Variants of a helical minibinder against bacterial xanthine dehydrogenase

Target, a bacterial xanthine dehydrogenase or possibly one domain of it: MKIPISFMLNGEKVEVEVPVQRTLLDLIRNEFRLTGAKKGCNEGDCGACTILMNGKPVSSCMMLAVDVDGQEILTIEGLKKENGELHPIQKAFVEIGAIQCGFCTPGMILTAKSLLDEKLDITEGEVREAISGNLCRCTGYEKIVKAILEASEYLKEKGV

Starting minibinder, 63 residues: NRARDMRRLLDLRMALANFMLAGNASPAEKARYREVFREMARLQRKYGMALSGFFRMVWRELQ

The two are predicted to dock like this:
Amino acid sequence: MKIPISFMLNGEKVEVEVPVQRTLLDLIRNEFRLTGAKKGCNEGDCGACTILMNGKPVSSCMMLAVDVDGQEILTIEGLKKENGELHPIQKAFVEIGAIQCGFCTPGMILTAKSLLDEKLDITEGEVREAISGNLCRCTGYEKIVKAILEASEYLKEKGV
Amino acid sequence: NRARDMRRLLDLRMALANFMLAGNASPAEKARYREVFREMARLQRKYGMALSGFFRMVWRELQ
């Protein structure tokens, strides 16, 4: 059984028919070829599948495709600026060297975007709490925390 | 507790999707799926989630 859904994906309205059992993660990766969100634990524990729904982090492996009808979805592929430039958060991750295997990186960046969209004056403790749902085995978290704090400063400079 | 609720919500949603896919539930099975739907709806209200059009269709089929 397939049903039609319509939602905003990375700033574009899309219409697609989906099997009623399709997970959101599989929709994004397989139907839309957006592979930045990773299939990790598939149980909602690791955060590798994190995307933003209406500006808030969600575990896409724990949602059905039918649940996004009428919603707004942002994946890492949609974060770059219109002119092709990296988002300040992405720039900070690159400059600090917070990217190694890249498996956790899309989820971490999107979680950071959600946090920094709410407020730029953040503490290290607030950063660590925000990313607590995102596991990373490659970096040890210190560089990720530094990158997010640096991104907040880049965004403050742009707001002047 | 949030992670547990999200896993339960997926299980409930998937069960309702499977009910619709099978298309041949007895009245006793429909009564059971009404309970599944009510629990899904309770969890969705707890987290401020709206019913999608698909799950509104599921509810009509359960009546």

The site lay mostly on target loops. Its nonpolar surface included Met1, Ile3, Val20, Met62, Met63, Leu64 and Val66, accompanied by polar Gln21 and Thr23 and acidic Glu43, Asp45, Asp67 and Asp69. The starting binder met it with one face of helix 1 and with Phe54 and Phe55 of helix 3. All structures and outcomes here were computed, not measured, so every effect on binding is a prediction.

Each round made one mutation in the current lead, meaning the best binder design up to that point. A mutation was carried forward only if it improved on that design.

1. L10D replaced Leu10 in helix 1, which lay against target Met62 and Leu64. With this mutation, the binder was predicted to bind worse. The variant could not be placed reliably on the target. A likely reason was the cost of stripping water from a carboxylate to set it on a nonpolar patch.

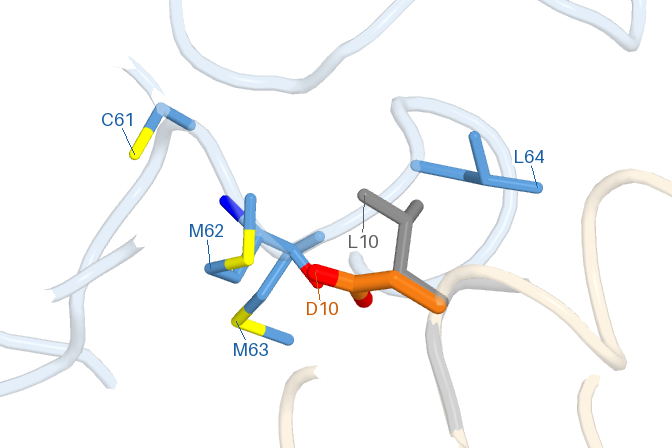
L10D overlaid on the earlier design's pose, with the old side chain gray, the new one orange, and target Cys61, Met62, Met63 and Leu64 blue. Each close-up shows one of several predicted models, with close polar atoms joined by dashes; the discussion ignores those that don't recur across predictions.

2. F54L changed Phe54 in helix 3, whose ring rested on target Ile3, Val20 and Val66. Modelled with the target, the variant seemed a weaker binder. Its position was uncertain, but leucine probably covered this hydrophobic cluster less fully than the ring had.

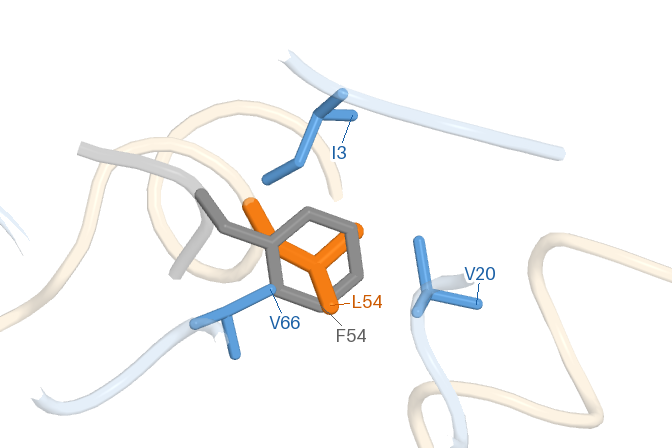
F54L with target Ile3, Val20 and Val66.

3. M14L exchanged Met14 in helix 1, which leaned on target Gln21. The mutation looked like a non-event for predicted binding. Leucine kept that contact and also reached target Leu64, suggesting that either medium-sized nonpolar side chain could serve.

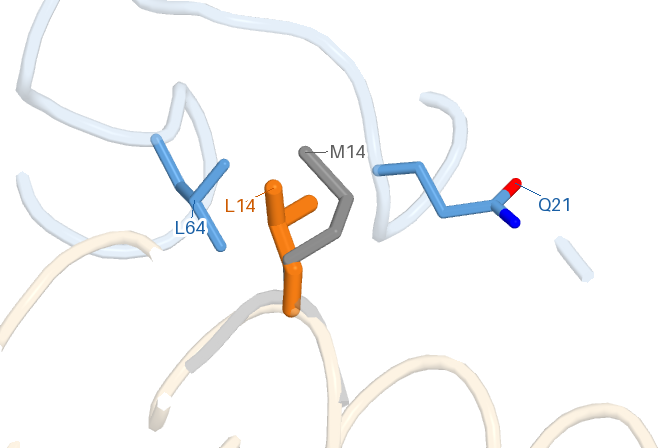
M14L with target Gln21 and Leu64.

4. M6W put tryptophan in place of Met6, a helix 1 residue that only grazed target Met62. The computed verdict for binding was essentially no change. No dependable placement emerged for the variant, so its contacts could not explain the result.

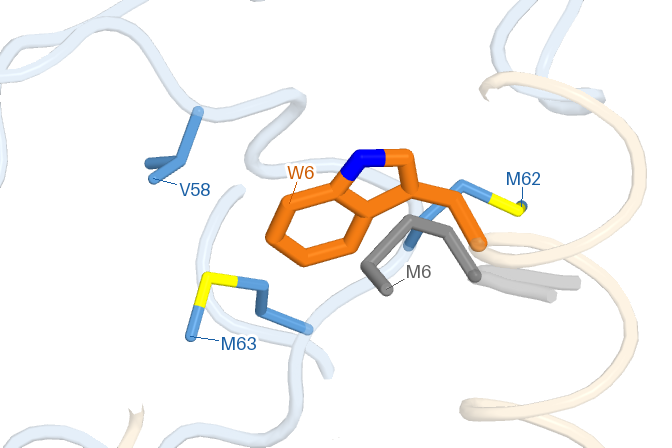
M6W with target Val58, Met62 and Met63.

5. R13F replaced Arg13 in helix 1, which touched target Leu64 and formed a salt bridge with target Asp67. The call was that predicted binding went down. The modelled complex was too uncertain to interpret, but a phenyl ring cannot pair with a carboxylate, and losing that pairing plausibly mattered.

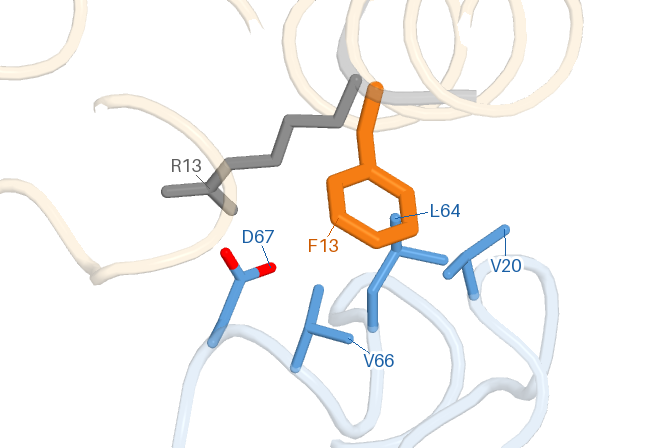
R13F overlaid on the earlier design's pose, with target Val20, Leu64, Val66 and Asp67.

6. F55L altered Phe55 in helix 3, which sat against target Val66. With leucine there, the binder was expected to hold the target less well. The variant had no well-defined binding position. The broader aromatic ring may have fitted the target better or helped support the binder's own helices.

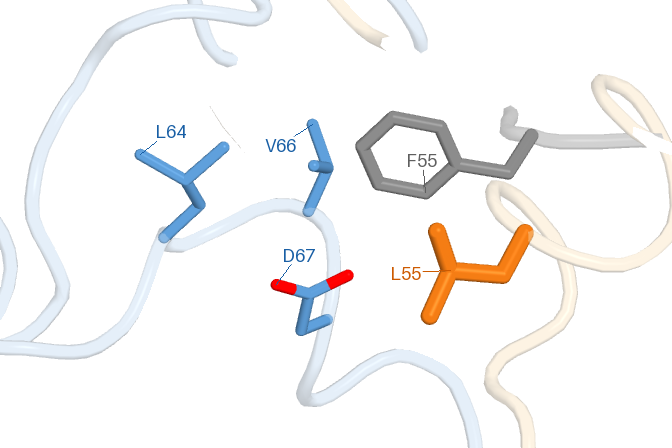
F55L with target Leu64, Val66 and Asp67.

7. L10F returned to binder Leu10 and its contacts with target Met62 and Leu64. In the modelled complex, this variant appeared to be a stronger binder, and it became the current lead. Phe10 retained both partners and added target Thr23 and Met63. The larger ring probably filled a mostly nonpolar patch that leucine had only partly covered.

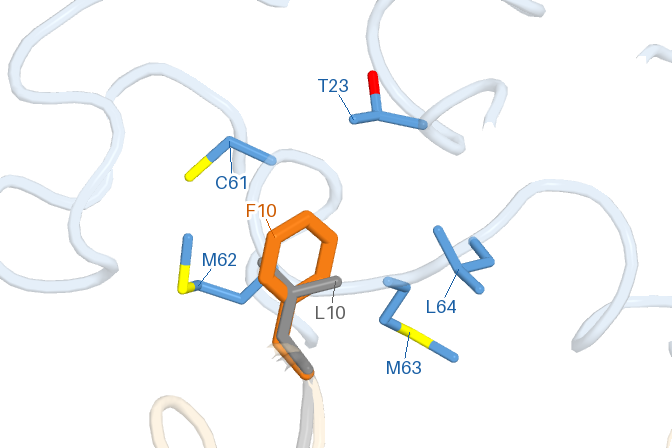
L10F with target Thr23, Cys61, Met62, Met63 and Leu64.

8. G53K gave a side chain to Gly53 in helix 3, which had no consistent contact with the target. The mutation read as a gain for predicted binding and joined L10F in the current lead. Lys53 formed a hydrogen bond to the backbone of target Pro4, while binder Arg7 lost its hydrogen bond to the backbone of target Glu43. The new bond may have outweighed the lost one, and replacing a flexible glycine may also have steadied the helix.

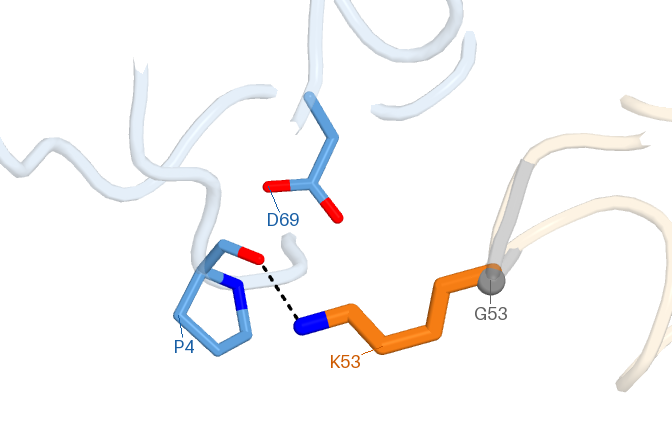
G53K with target Pro4 and Asp69.

9. F55R placed a positive charge at binder Phe55, which by then only brushed target Leu64, Val66 and Asp67. The predicted verdict was severe impairment of binding. The variant could not be positioned with any certainty. Such light contacts hardly explained so large a loss, but together with F55L it suggested that the ring helped organize this part of the binder.

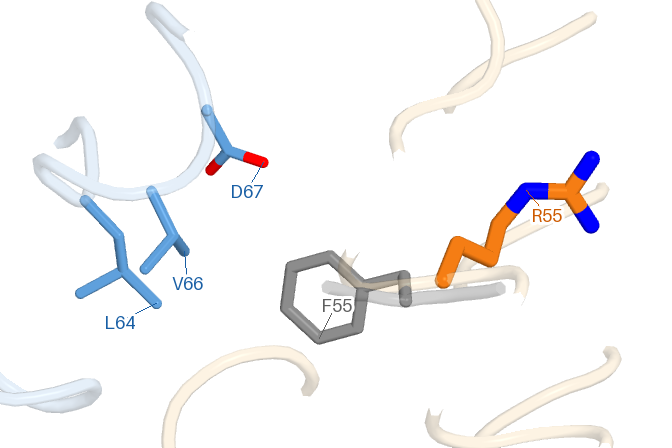
F55R overlaid on the earlier design's pose, with target Leu64, Val66 and Asp67.

10. N24D changed Asn24, a binder loop residue with no lasting target contact. Here the computed call was that binding fell. Asp24 made no lasting contact either, so the interface offered no direct explanation.

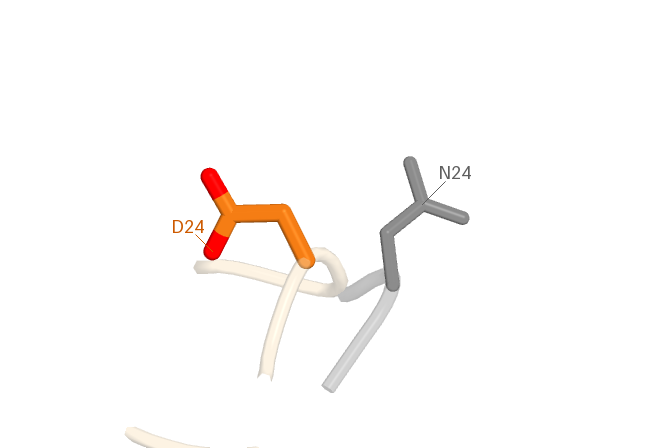
N24D, with no target residue near enough to be drawn.

11. L21E put an acid in place of Leu21 in helix 1, which touched target Met1, Val20 and Gln21. Once this mutation was made, the binder was predicted to bind better, and L21E joined L10F and G53K in the current lead. Glu21 gave up Val20, stayed against Met1 and Gln21, and formed a hydrogen bond to the Met1 backbone. Glutamate probably suited this partly polar spot because its carbon stem preserved some packing while its tip accepted the bond.

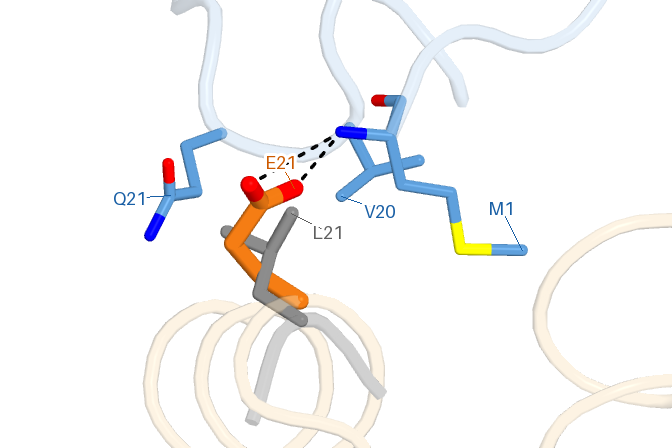
L21E with target Met1, Val20 and Gln21.

12. R7W replaced Arg7 in helix 1, which lay along target Glu43 and Met62 and made a salt bridge to Glu43. The modelled variant seemed to bind more weakly. Trp7 kept only the Met62 contact, and its bulk apparently did not make up for the lost charge pair.

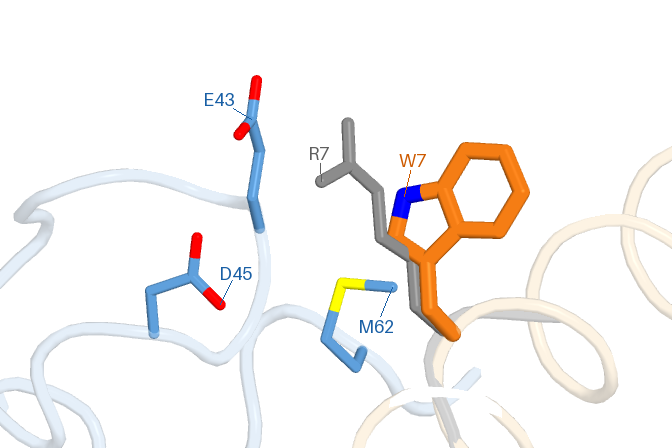
R7W with target Glu43, Asp45 and Met62.

13. R7D reversed the charge of the same binder arginine, the partner of target Glu43 and Met62. This counted as a loss for predicted binding. Asp7 still touched Met62, but it lacked the salt bridge and sat near target Asp45. Repulsion may have contributed, although the feature shared with R7W was the missing positive charge.

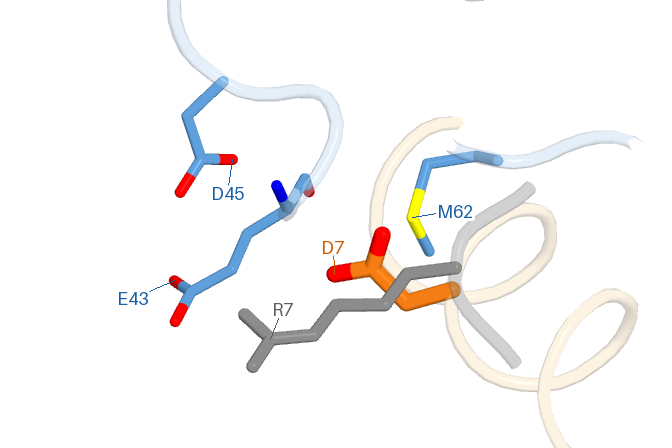
R7D with target Glu43, Asp45 and Met62.

14. R13D reversed the charge of binder Arg13, then paired with target Asp67. The verdict on modelled binding was impairment. Asp13 touched target Leu64 and brought its negative charge close to Asp67, presumably turning an attraction into a repulsion.

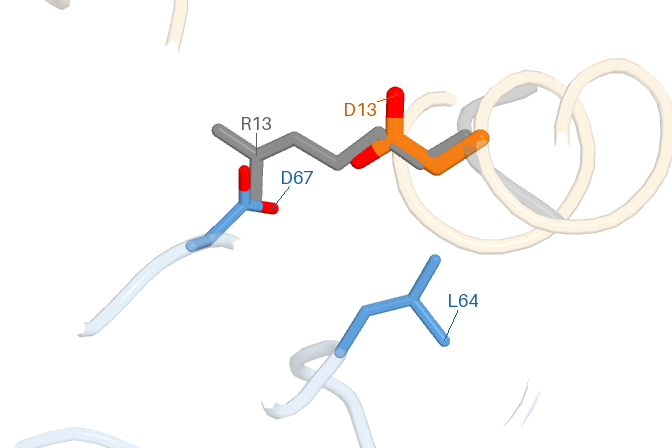
R13D with target Leu64 and Asp67.

15. M14L was tried again, now in a lead whose Met14 touched both target Gln21 and Leu64. The call was that predicted binding stayed about flat. Leu14 touched only Gln21. The Leu64 contact had thus been gained in round 3 and lost here with little effect, which suggested that it mattered little at this position.

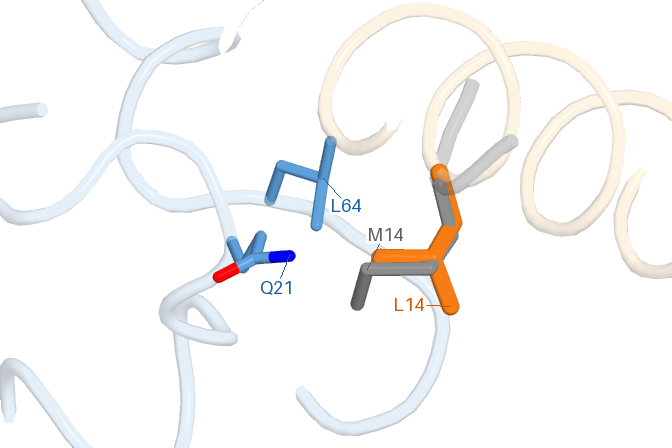
M14L with target Gln21 and Leu64.

16. F10P substituted proline for binder Phe10, which covered target Thr23, Met62, Met63 and Leu64. With proline there, the binder was expected to bind far worse. Only the Met62 contact survived. Besides removing the aromatic ring, proline probably distorted helix 1, since it cannot donate the backbone hydrogen bond that a helix needs.

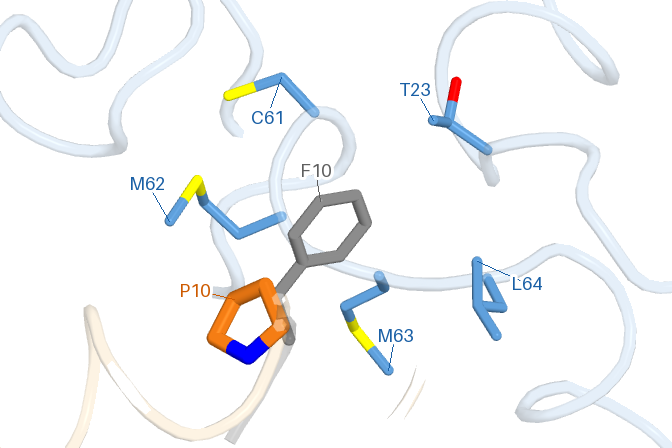
F10P with target Thr23, Cys61, Met62, Met63 and Leu64.

17. S52E changed Ser52, in the binder loop before helix 3, where it made glancing contact with target Val66. As modelled, the variant appeared a weaker binder. Glu52 sat near target Asp67. Binder Arg13 lost its close packing against that aspartate, while binder Ala17 gained a contact with target Gln21. The added acid probably repelled Asp67 and disturbed its fit with Arg13.

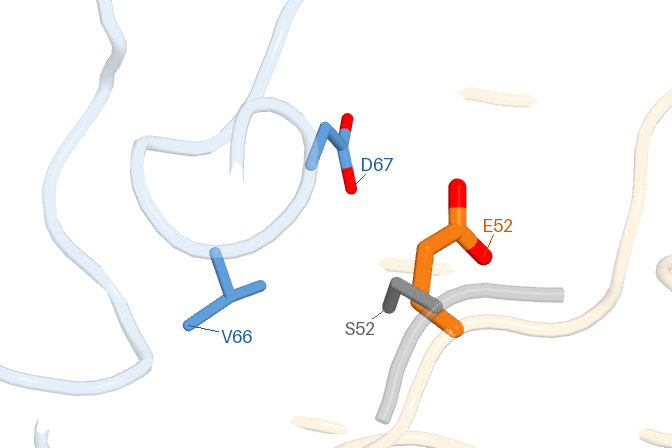
S52E with target Val66 and Asp67.

18. F10A cut binder Phe10 back to a methyl group, removing the ring that spanned target Thr23, Met62, Met63 and Leu64. The mutation amounted to a loss for predicted binding. Ala10 reached only Met62, although binder Ala17 again picked up target Gln21. Poorer coverage of the patch was the likely cause. Alanine suits a helix, which may explain why it cost less than proline.

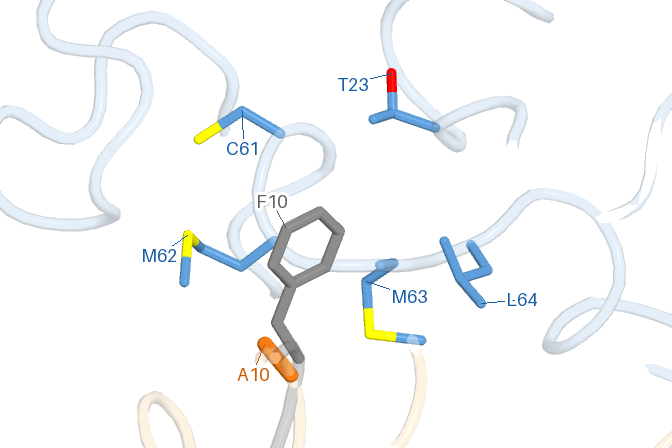
F10A with target Thr23, Cys61, Met62, Met63 and Leu64.

19. R13M put a long, uncharged side chain in place of binder Arg13, the salt-bridge partner of target Asp67. The computed verdict was a large impairment of binding. Met13 lay against target Leu64 and Asp67. That aspartate also gained a hydrogen bond from binder Ser52 and a contact with binder Phe55, but these apparently could not replace the salt bridge. The contacts did not explain why methionine fared worse than aspartate had.

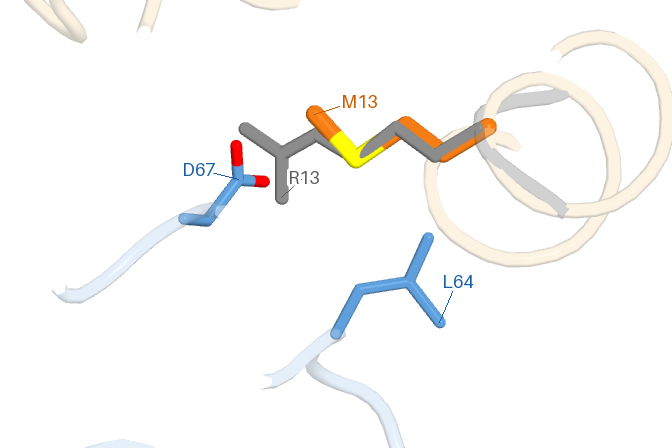
R13M with target Leu64 and Asp67.

The best design overall was the lead from round 11, which carried L10F, L21E and G53K. It was predicted to bind far better than the starting design, and its interface was modelled with confidence.

Final minibinder: NRARDMRRLFDLRMALANFMEAGNASPAEKARYREVFREMARLQRKYGMALSKFFRMVWRELQ

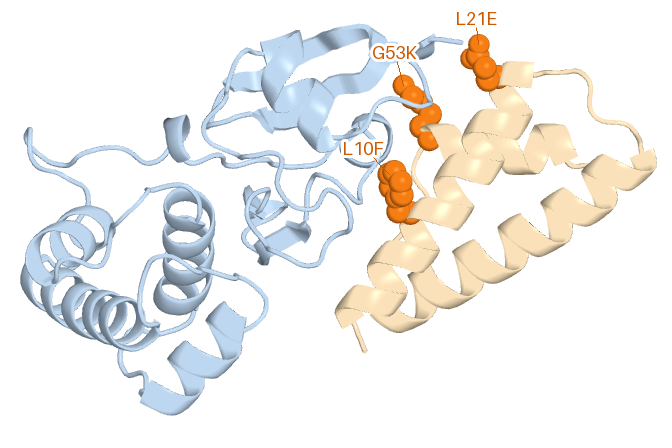
The whole final complex, with the target pale blue, the binder pale orange, and the side chains changed by L10F, L21E and G53K as orange spheres.

For this target, the predictions favored aromatic packing flanked by positive charges. Phenylalanine was the best residue tried at binder position 10, where it covered target Thr23, Met62, Met63 and Leu64. It was also preferred at binder position 54, on target Ile3, Val20 and Val66, and at position 55 despite light contact there. Binder Arg7 and Arg13 paired with target Glu43 and Asp67, respectively, and every replacement tried for either lowered predicted binding.

The predictions also favored side chains able to form hydrogen bonds with the target backbone, as binder Glu21 did at target Met1 and binder Lys53 at target Pro4. Binder position 14 accepted methionine or leucine, and position 6 methionine or tryptophan. Binder Ala17, Asn18 and Met20 met target Val20, Gln21 and Met1, respectively, but were never varied.

The changes to avoid, by these predictions, were a small residue or proline at binder position 10, loss of the rings at 54 and 55, and loss of positive charge at 7 and 13. Acids were disfavored on the nonpolar patch at binder position 10, near target carboxylates at 7, 13 and 52, and, for no evident reason, in the loop at 24.